Biochemist: The target is the RNA-binding protein KhpA from Clostridia, possibly a single domain of it: MEQLLLDIAKALVDYPDQVSVSSRMSEDGGMMVLELSVAPEDMGKVIGRNGKIARALRSVIKAASIHNSLRCTLEII

The starting binder is a nanobody, numbered sequentially along the chain: QVQLQESGGGLVQPGGSLRLSCAASGSISSLYGLGWYRQPPGKQREWVATILRRGNLYYADSVKGRFAISRDNAKNTVYLQMNDLKPEDTAVYYCNADLGEGMSWGQGTQVTVSS

Co-folded model of the target and the binder:
Amino acid sequence: MEQLLLDIAKALVDYPDQVSVSSRMSEDGGMMVLELSVAPEDMGKVIGRNGKIARALRSVIKAASIHNSLRCTLEII
Amino acid sequence: QVQLQESGGGLVQPGGSLRLSCAASGSISSLYGLGWYRQPPGKQREWVATILRRGNLYYADSVKGRFAISRDNAKNTVYLQMNDLKPEDTAVYYCNADLGEGMSWGQGTQVTVSS
């Protein structure tokens, strides 16, 4: 899951060498939270108008989580 | 679910300042992000500024150095301080919250910068 998100995010940004992904469990322990960091210069692309890139990434993660039987969400950090 | 209500818009001369407020119906401290977007007349909505859960701040290039986003978790309120306003800043400004599984939007407040 982390590597999938990392690979996709690197393909979408201008500074792929500054992309990182980590994971944590939610405080209630019910969901894996994937944490995405990008270069500040790329933040506008990721969280920009209507959240288009973030929404696409969340859709991919949702599809992959069904395949892997995981409950996942994405937080931009 | 969180409900958002903007206030503080108005008419201002070029070079002037406004402070927008966005009151949330619930706690904002755990939300993934809070931000401001704007829709200029006849144009698509565009991102302005974001404050992330951990406190990181990000701005669109067009507003860097002029706008400052902040929040007050005790009052469940996010702010946008807008300085050195220009006619191109004229827009309806929307508050936005990232809930993780979706986004919540306010109703918008009109900002008009005109001589």

Structural biologist: Every structure and outcome here is a computed prediction, with no binding measurements behind it.

Biochemist: What does the first swap, R54H in the binder's CDR2 loop, do?

Structural biologist: Predicted binding is weaker. Arg54 forms a salt bridge with target Glu35, despite lying near the positive target Arg24. The shorter, mostly neutral histidine loses that bridge and only grazes target Glu75. The starting design remains the template, the best so far, on which each trial builds.

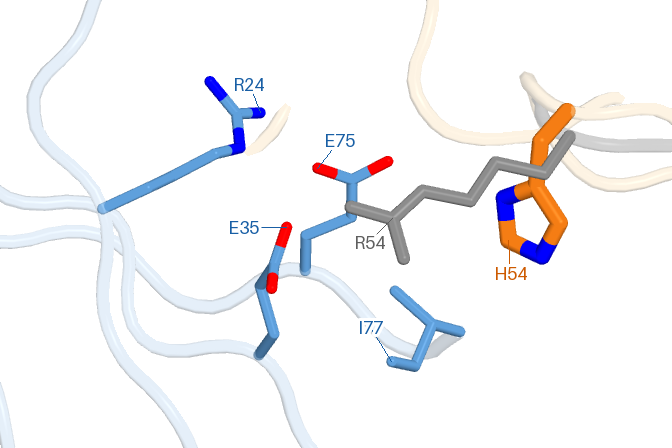
R54H, with the old side chain gray, the new one orange, and target Arg24, Glu35, Glu75 and Ile77 blue. In every panel, a dashed line is a polar contact in that particular model; the description keeps to bonds found in a majority of the models.

Biochemist: How does Y32W in CDR1 fare?

Structural biologist: Predicted binding is essentially unchanged. Tyr32 lies against the target strand at Thr73, Leu74 and Glu75. Tryptophan keeps those contacts and adds target Val33, but other contacts shift, and binder Tyr37 loses its hydrogen bond to the backbone of target Ile47. Gains and losses may cancel, and tyrosine stays.

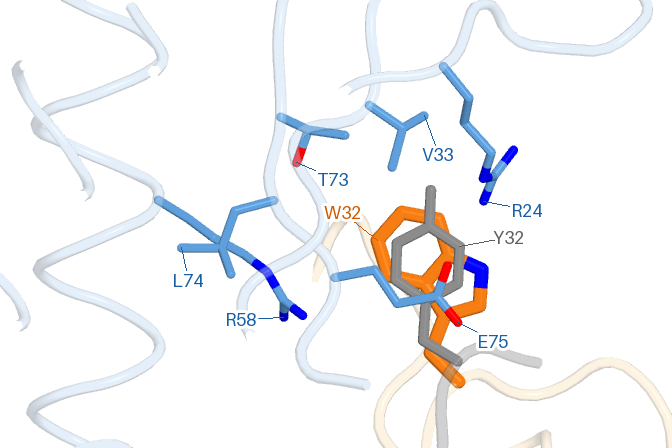
Y32W beside target Val33, Thr73, Leu74 and Glu75.

Biochemist: And R53K in CDR2?

Structural biologist: It ranks far lower. Arg53 forms a salt bridge with target Glu75 while lying near target Arg24, whereas the lysine variant cannot be placed reliably. Since the charge is retained, arginine's reach or its broad hydrogen-bonding group probably matters. The template keeps Arg53.

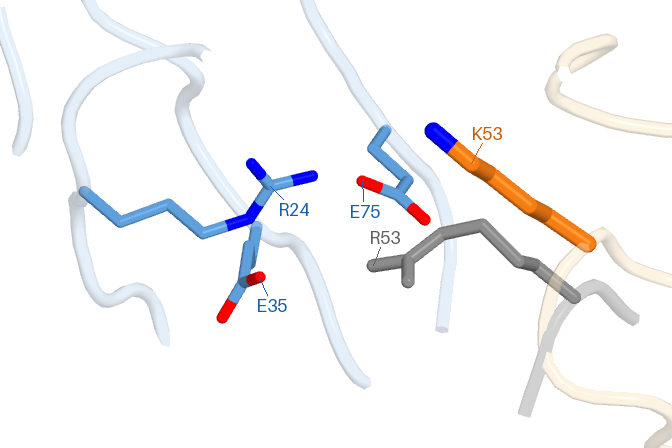
R53K near target Arg24, Glu35 and Glu75.

Biochemist: What about Y58F, further along CDR2?

Structural biologist: It ranks about level with the template and is not kept. Both rings rest on Pro40 and Met43 in a target helix, so the hydroxyl appears dispensable.

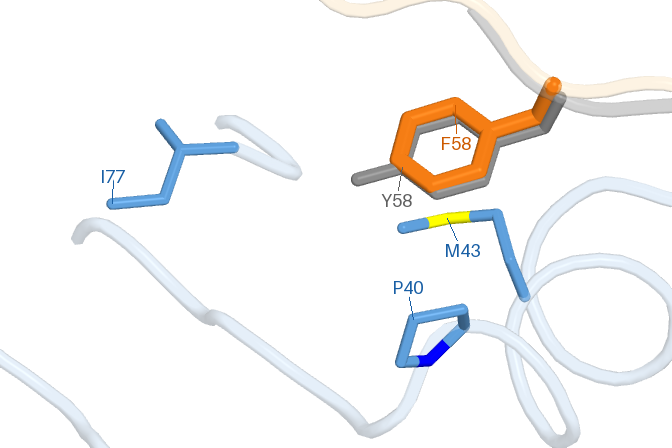
Y58F with target Pro40, Met43 and Ile77.

Biochemist: And Y58T, at the same position?

Structural biologist: Expected affinity hardly moves. Threonine holds target Met43 but lets go of Pro40, while contacts elsewhere rearrange, with binder Leu52 gaining target Ile76. A ring seems unnecessary here, though the template keeps it.

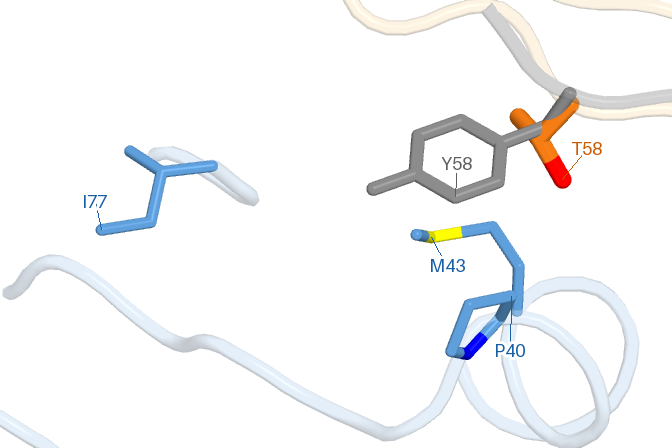
Y58T with target Pro40, Met43 and Ile77.

Biochemist: What happens with L52G in CDR2?

Structural biologist: It is predicted to destabilize the complex severely. Leu52 makes a hydrophobic contact with target Ile77, and with glycine no dependable binding mode emerges. Removing the side chain, loosening the loop, or both could be responsible.

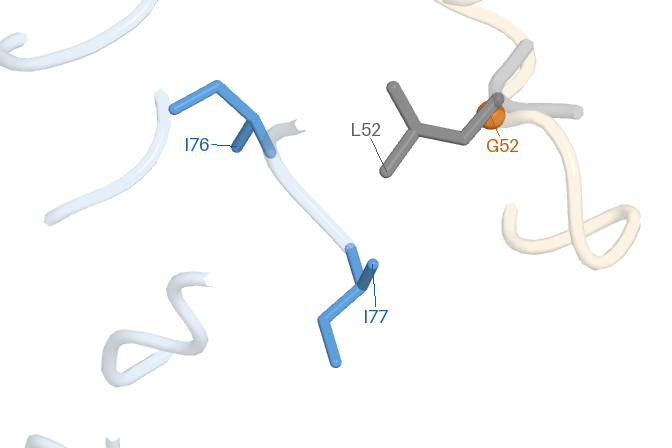
L52G laid onto the template's pose, beside target Ile76 and Ile77.

Biochemist: How about L57I, in the same loop?

Structural biologist: The ranking is much the same. Neither side chain touches the target consistently, which probably explains the indifference. Leucine stays.

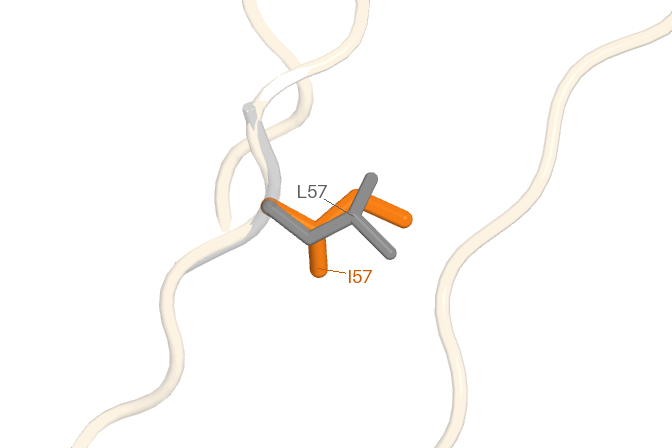
L57I, with no target residue close enough to draw.

Biochemist: Back in CDR1, what does Y32T do?

Structural biologist: Predicted binding is far weaker. Tyrosine covers target Thr73 through Glu75, but the threonine variant has no convincing placement. Given that tryptophan is tolerated, threonine may simply be too small for this surface.

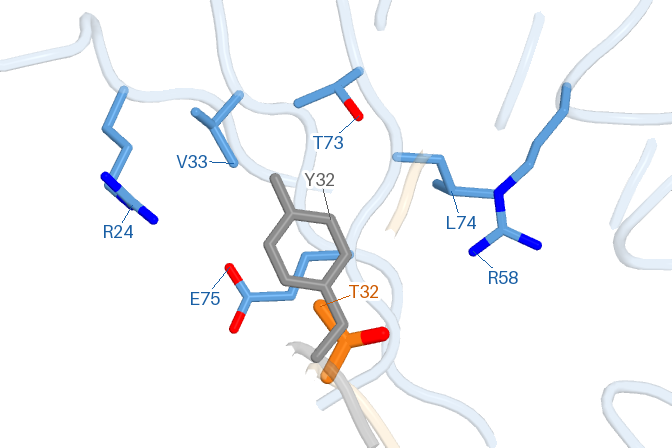
Y32T beside target Thr73, Leu74 and Glu75.

Biochemist: And E101D in CDR3?

Structural biologist: No real change in affinity is expected. Glu101 only brushes target Met31, and the shorter aspartate has no lasting contact, so there seems little to lose. The swap is not kept.

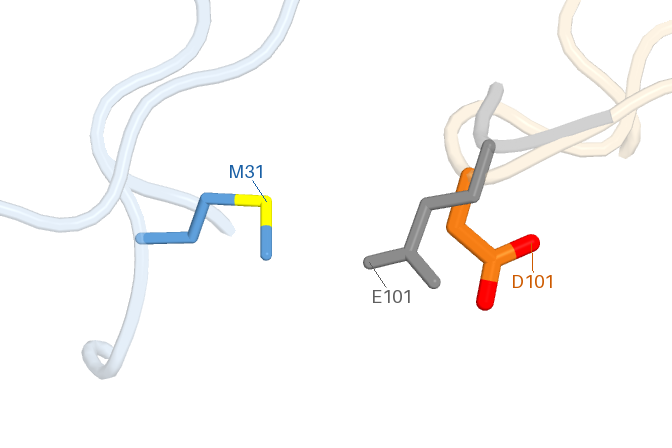
E101D near target Met31.

Biochemist: What comes of R54W in CDR2?

Structural biologist: That is expected to reduce affinity sharply, and the binder's position becomes uncertain. Tryptophan, like histidine, cannot replace arginine's salt bridge to target Glu35, and its bulk may add to the cost.

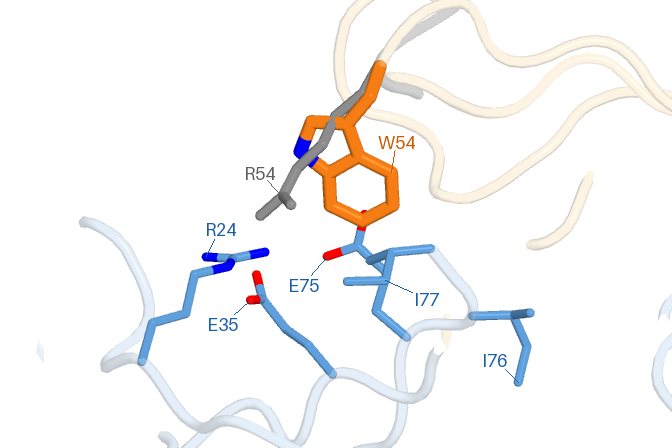
R54W laid onto the template's pose, near target Arg24, Glu35, Glu75 and Ile77.

Biochemist: What about M103Y in CDR3?

Structural biologist: It is predicted to strengthen binding. Methionine scarcely reaches target Gly51, while tyrosine settles against both Gly51 and the target's helical Arg55. A flat ring plausibly suits the exposed backbone at glycine and the long arginine side chain. Elsewhere, binder Tyr37 gains target Asn50 and binder Tyr58 loses target Pro40. This design becomes the template.

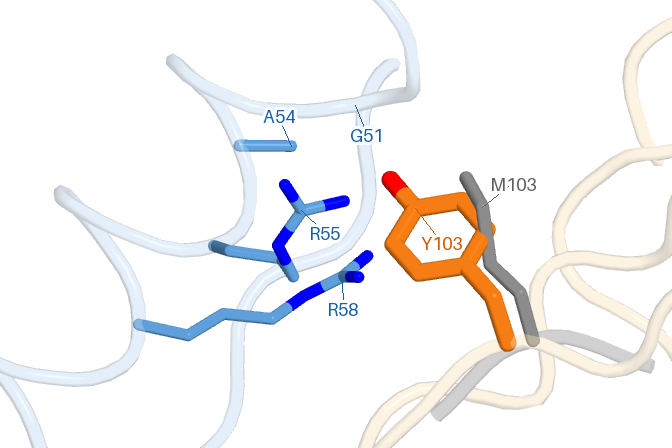
M103Y with target Gly51, Ala54, Arg55 and Arg58.

Biochemist: On that template, how does R53D in CDR2 do?

Structural biologist: It ranks far lower, with no trustworthy pose. An acid replaces the arginine that pairs with target Glu75 and may repel it. Any attraction to nearby target Arg24 apparently fails to compensate.

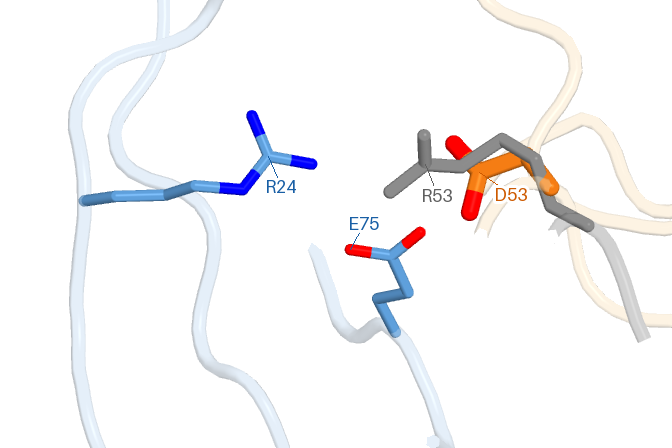
R53D near target Arg24 and Glu75.

Biochemist: And Y103I in CDR3?

Structural biologist: The swap is predicted to weaken binding. Isoleucine gives up tyrosine's contacts with target Gly51 and Arg55 and merely skims target Arg58. Together with methionine, this suggests that hydrophobicity alone is not enough. Tyr103 stays.

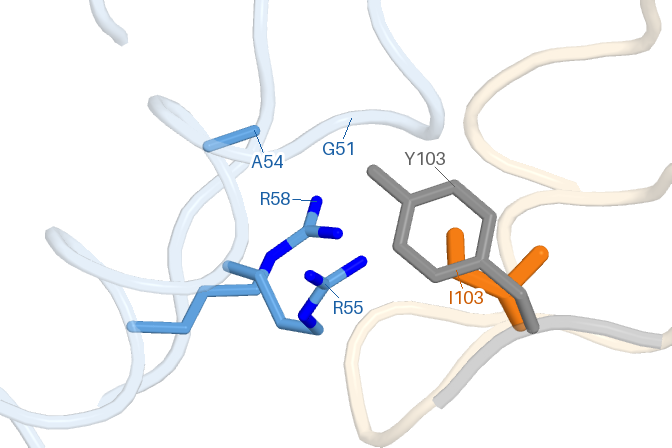
Y103I with target Gly51, Arg55 and Arg58.

Biochemist: What does Y32H do in CDR1?

Structural biologist: Expected affinity falls steeply, and no clear binding mode remains. Histidine is aromatic, but perhaps too small and polar to replace tyrosine along target Thr73 to Glu75.

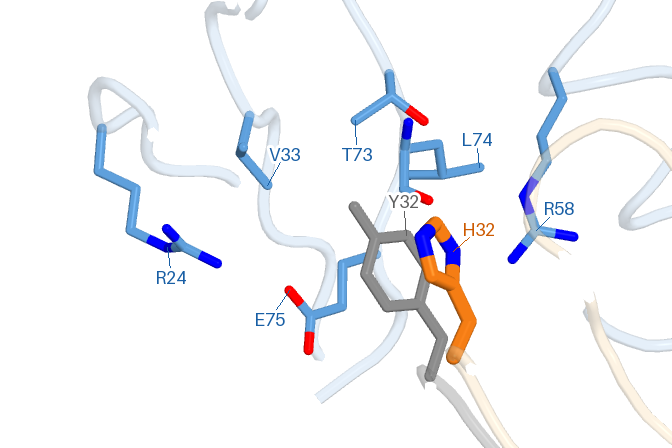
Y32H beside target Thr73, Leu74 and Glu75.

Biochemist: How about D98N in CDR3?

Structural biologist: It is predicted to destabilize the complex greatly. Asp98 forms a salt bridge with target Arg58, and the asparagine variant cannot be positioned with confidence. The two side chains are similar in size, which points to the charge as the important feature.

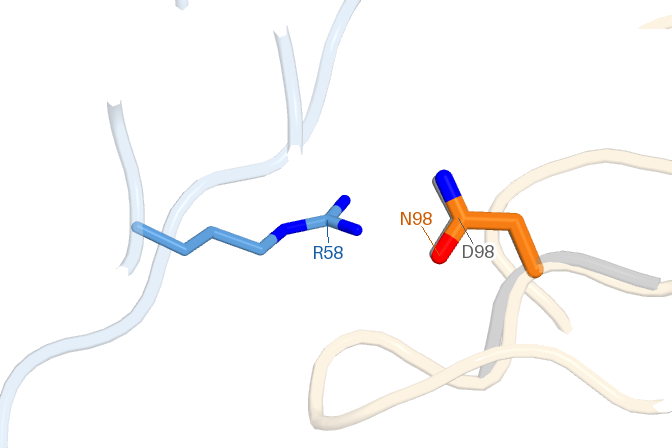
D98N laid onto the template's pose, next to target Arg58.

Biochemist: What happens with Y58R in CDR2?

Structural biologist: It is expected to enhance affinity. In this template, binder Tyr58 touches target Met43 and Ile47, whereas arginine lies against Pro40 and Met43, with no salt bridge apparent.

Other contacts shift too. Binder Arg45 gains a backbone-to-backbone hydrogen bond with target Asn50, binder Trp47 trades target Gly48 for Met43, and binder Tyr32 reaches target Val33. Meanwhile, target Ile47 loses its hydrogen bond from binder Tyr37 and its contact with binder Thr50. The benefit may come from this wider adjustment, but the contacts do not single out a cause. Y58R joins M103Y in the template.

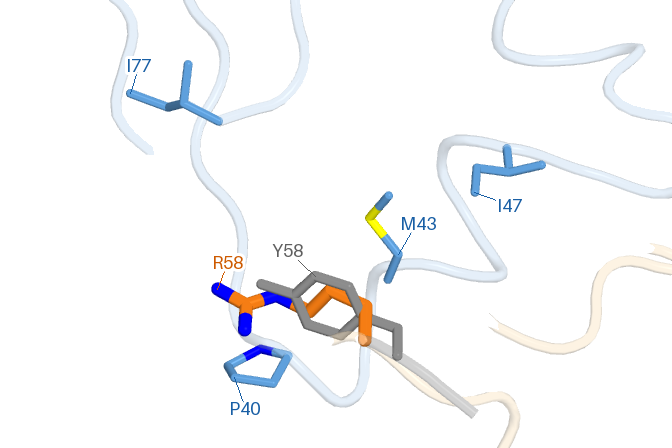
Y58R with target Pro40, Met43, Ile47 and Ile77.

Biochemist: And Y32H in this new background?

Structural biologist: Predicted binding is again far weaker. Tyr32 now spans target Val33 as well as Thr73 to Glu75, and histidine leaves the pose unresolved. The apparent need for a large ring persists.

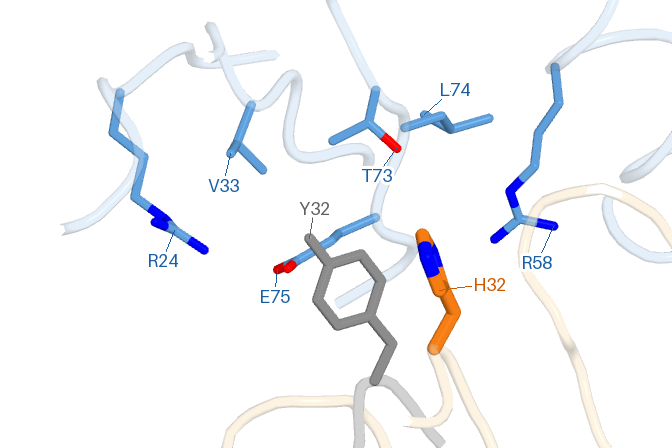
Y32H beside target Val33, Thr73, Leu74 and Glu75.

Biochemist: What does G102V in CDR3 do?

Structural biologist: It ranks far lower and yields no reliable complex. Gly102 makes only a glancing contact with target Arg58, so the contacts do not explain the drop. The loop may need glycine's small size or backbone freedom.

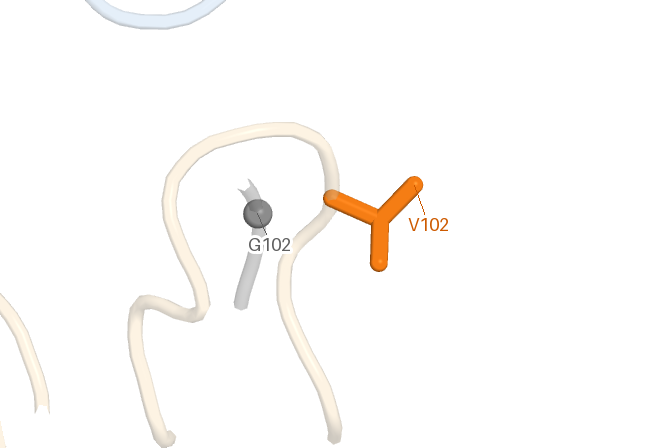
G102V, with no target residue near enough to show.

Biochemist: Which design is best overall?

Structural biologist: The M103Y/Y58R design ranks far higher than the start, although confidence in its predicted interface is moderate. Its sequence is: QVQLQESGGGLVQPGGSLRLSCAASGSISSLYGLGWYRQPPGKQREWVATILRRGNLRYADSVKGRFAISRDNAKNTVYLQMNDLKPEDTAVYYCNADLGEGYSWGQGTQVTVSS

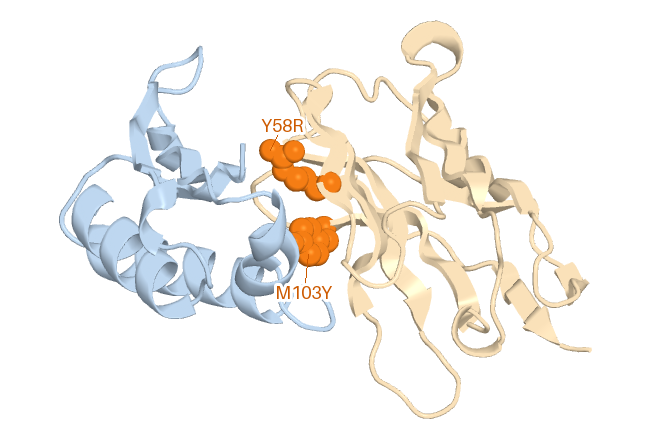
The whole final complex, with the target pale blue, the binder pale orange and the M103Y/Y58R side chains as orange spheres.

Biochemist: So what does this target want from a binder?

Structural biologist: The predictions favor a large aromatic at binder position 32, tyrosine or tryptophan, over the target strand from Thr73 to Glu75, with binder Leu52 against target Ile77. They favor matched charges: binder Arg53 and Arg54 facing target Glu75 and Glu35, and binder Asp98 facing target Arg58. Tyrosine is preferred at binder position 103, against target Gly51 and Arg55. Binder position 58 accepts varied side chains beside target Met43, with arginine the best of those tried.

They argue against replacing the salt-bridging residues, even with close relatives, and against smaller polar residues at binder position 32, aliphatic ones at 103, glycine at 52 and valine at 102.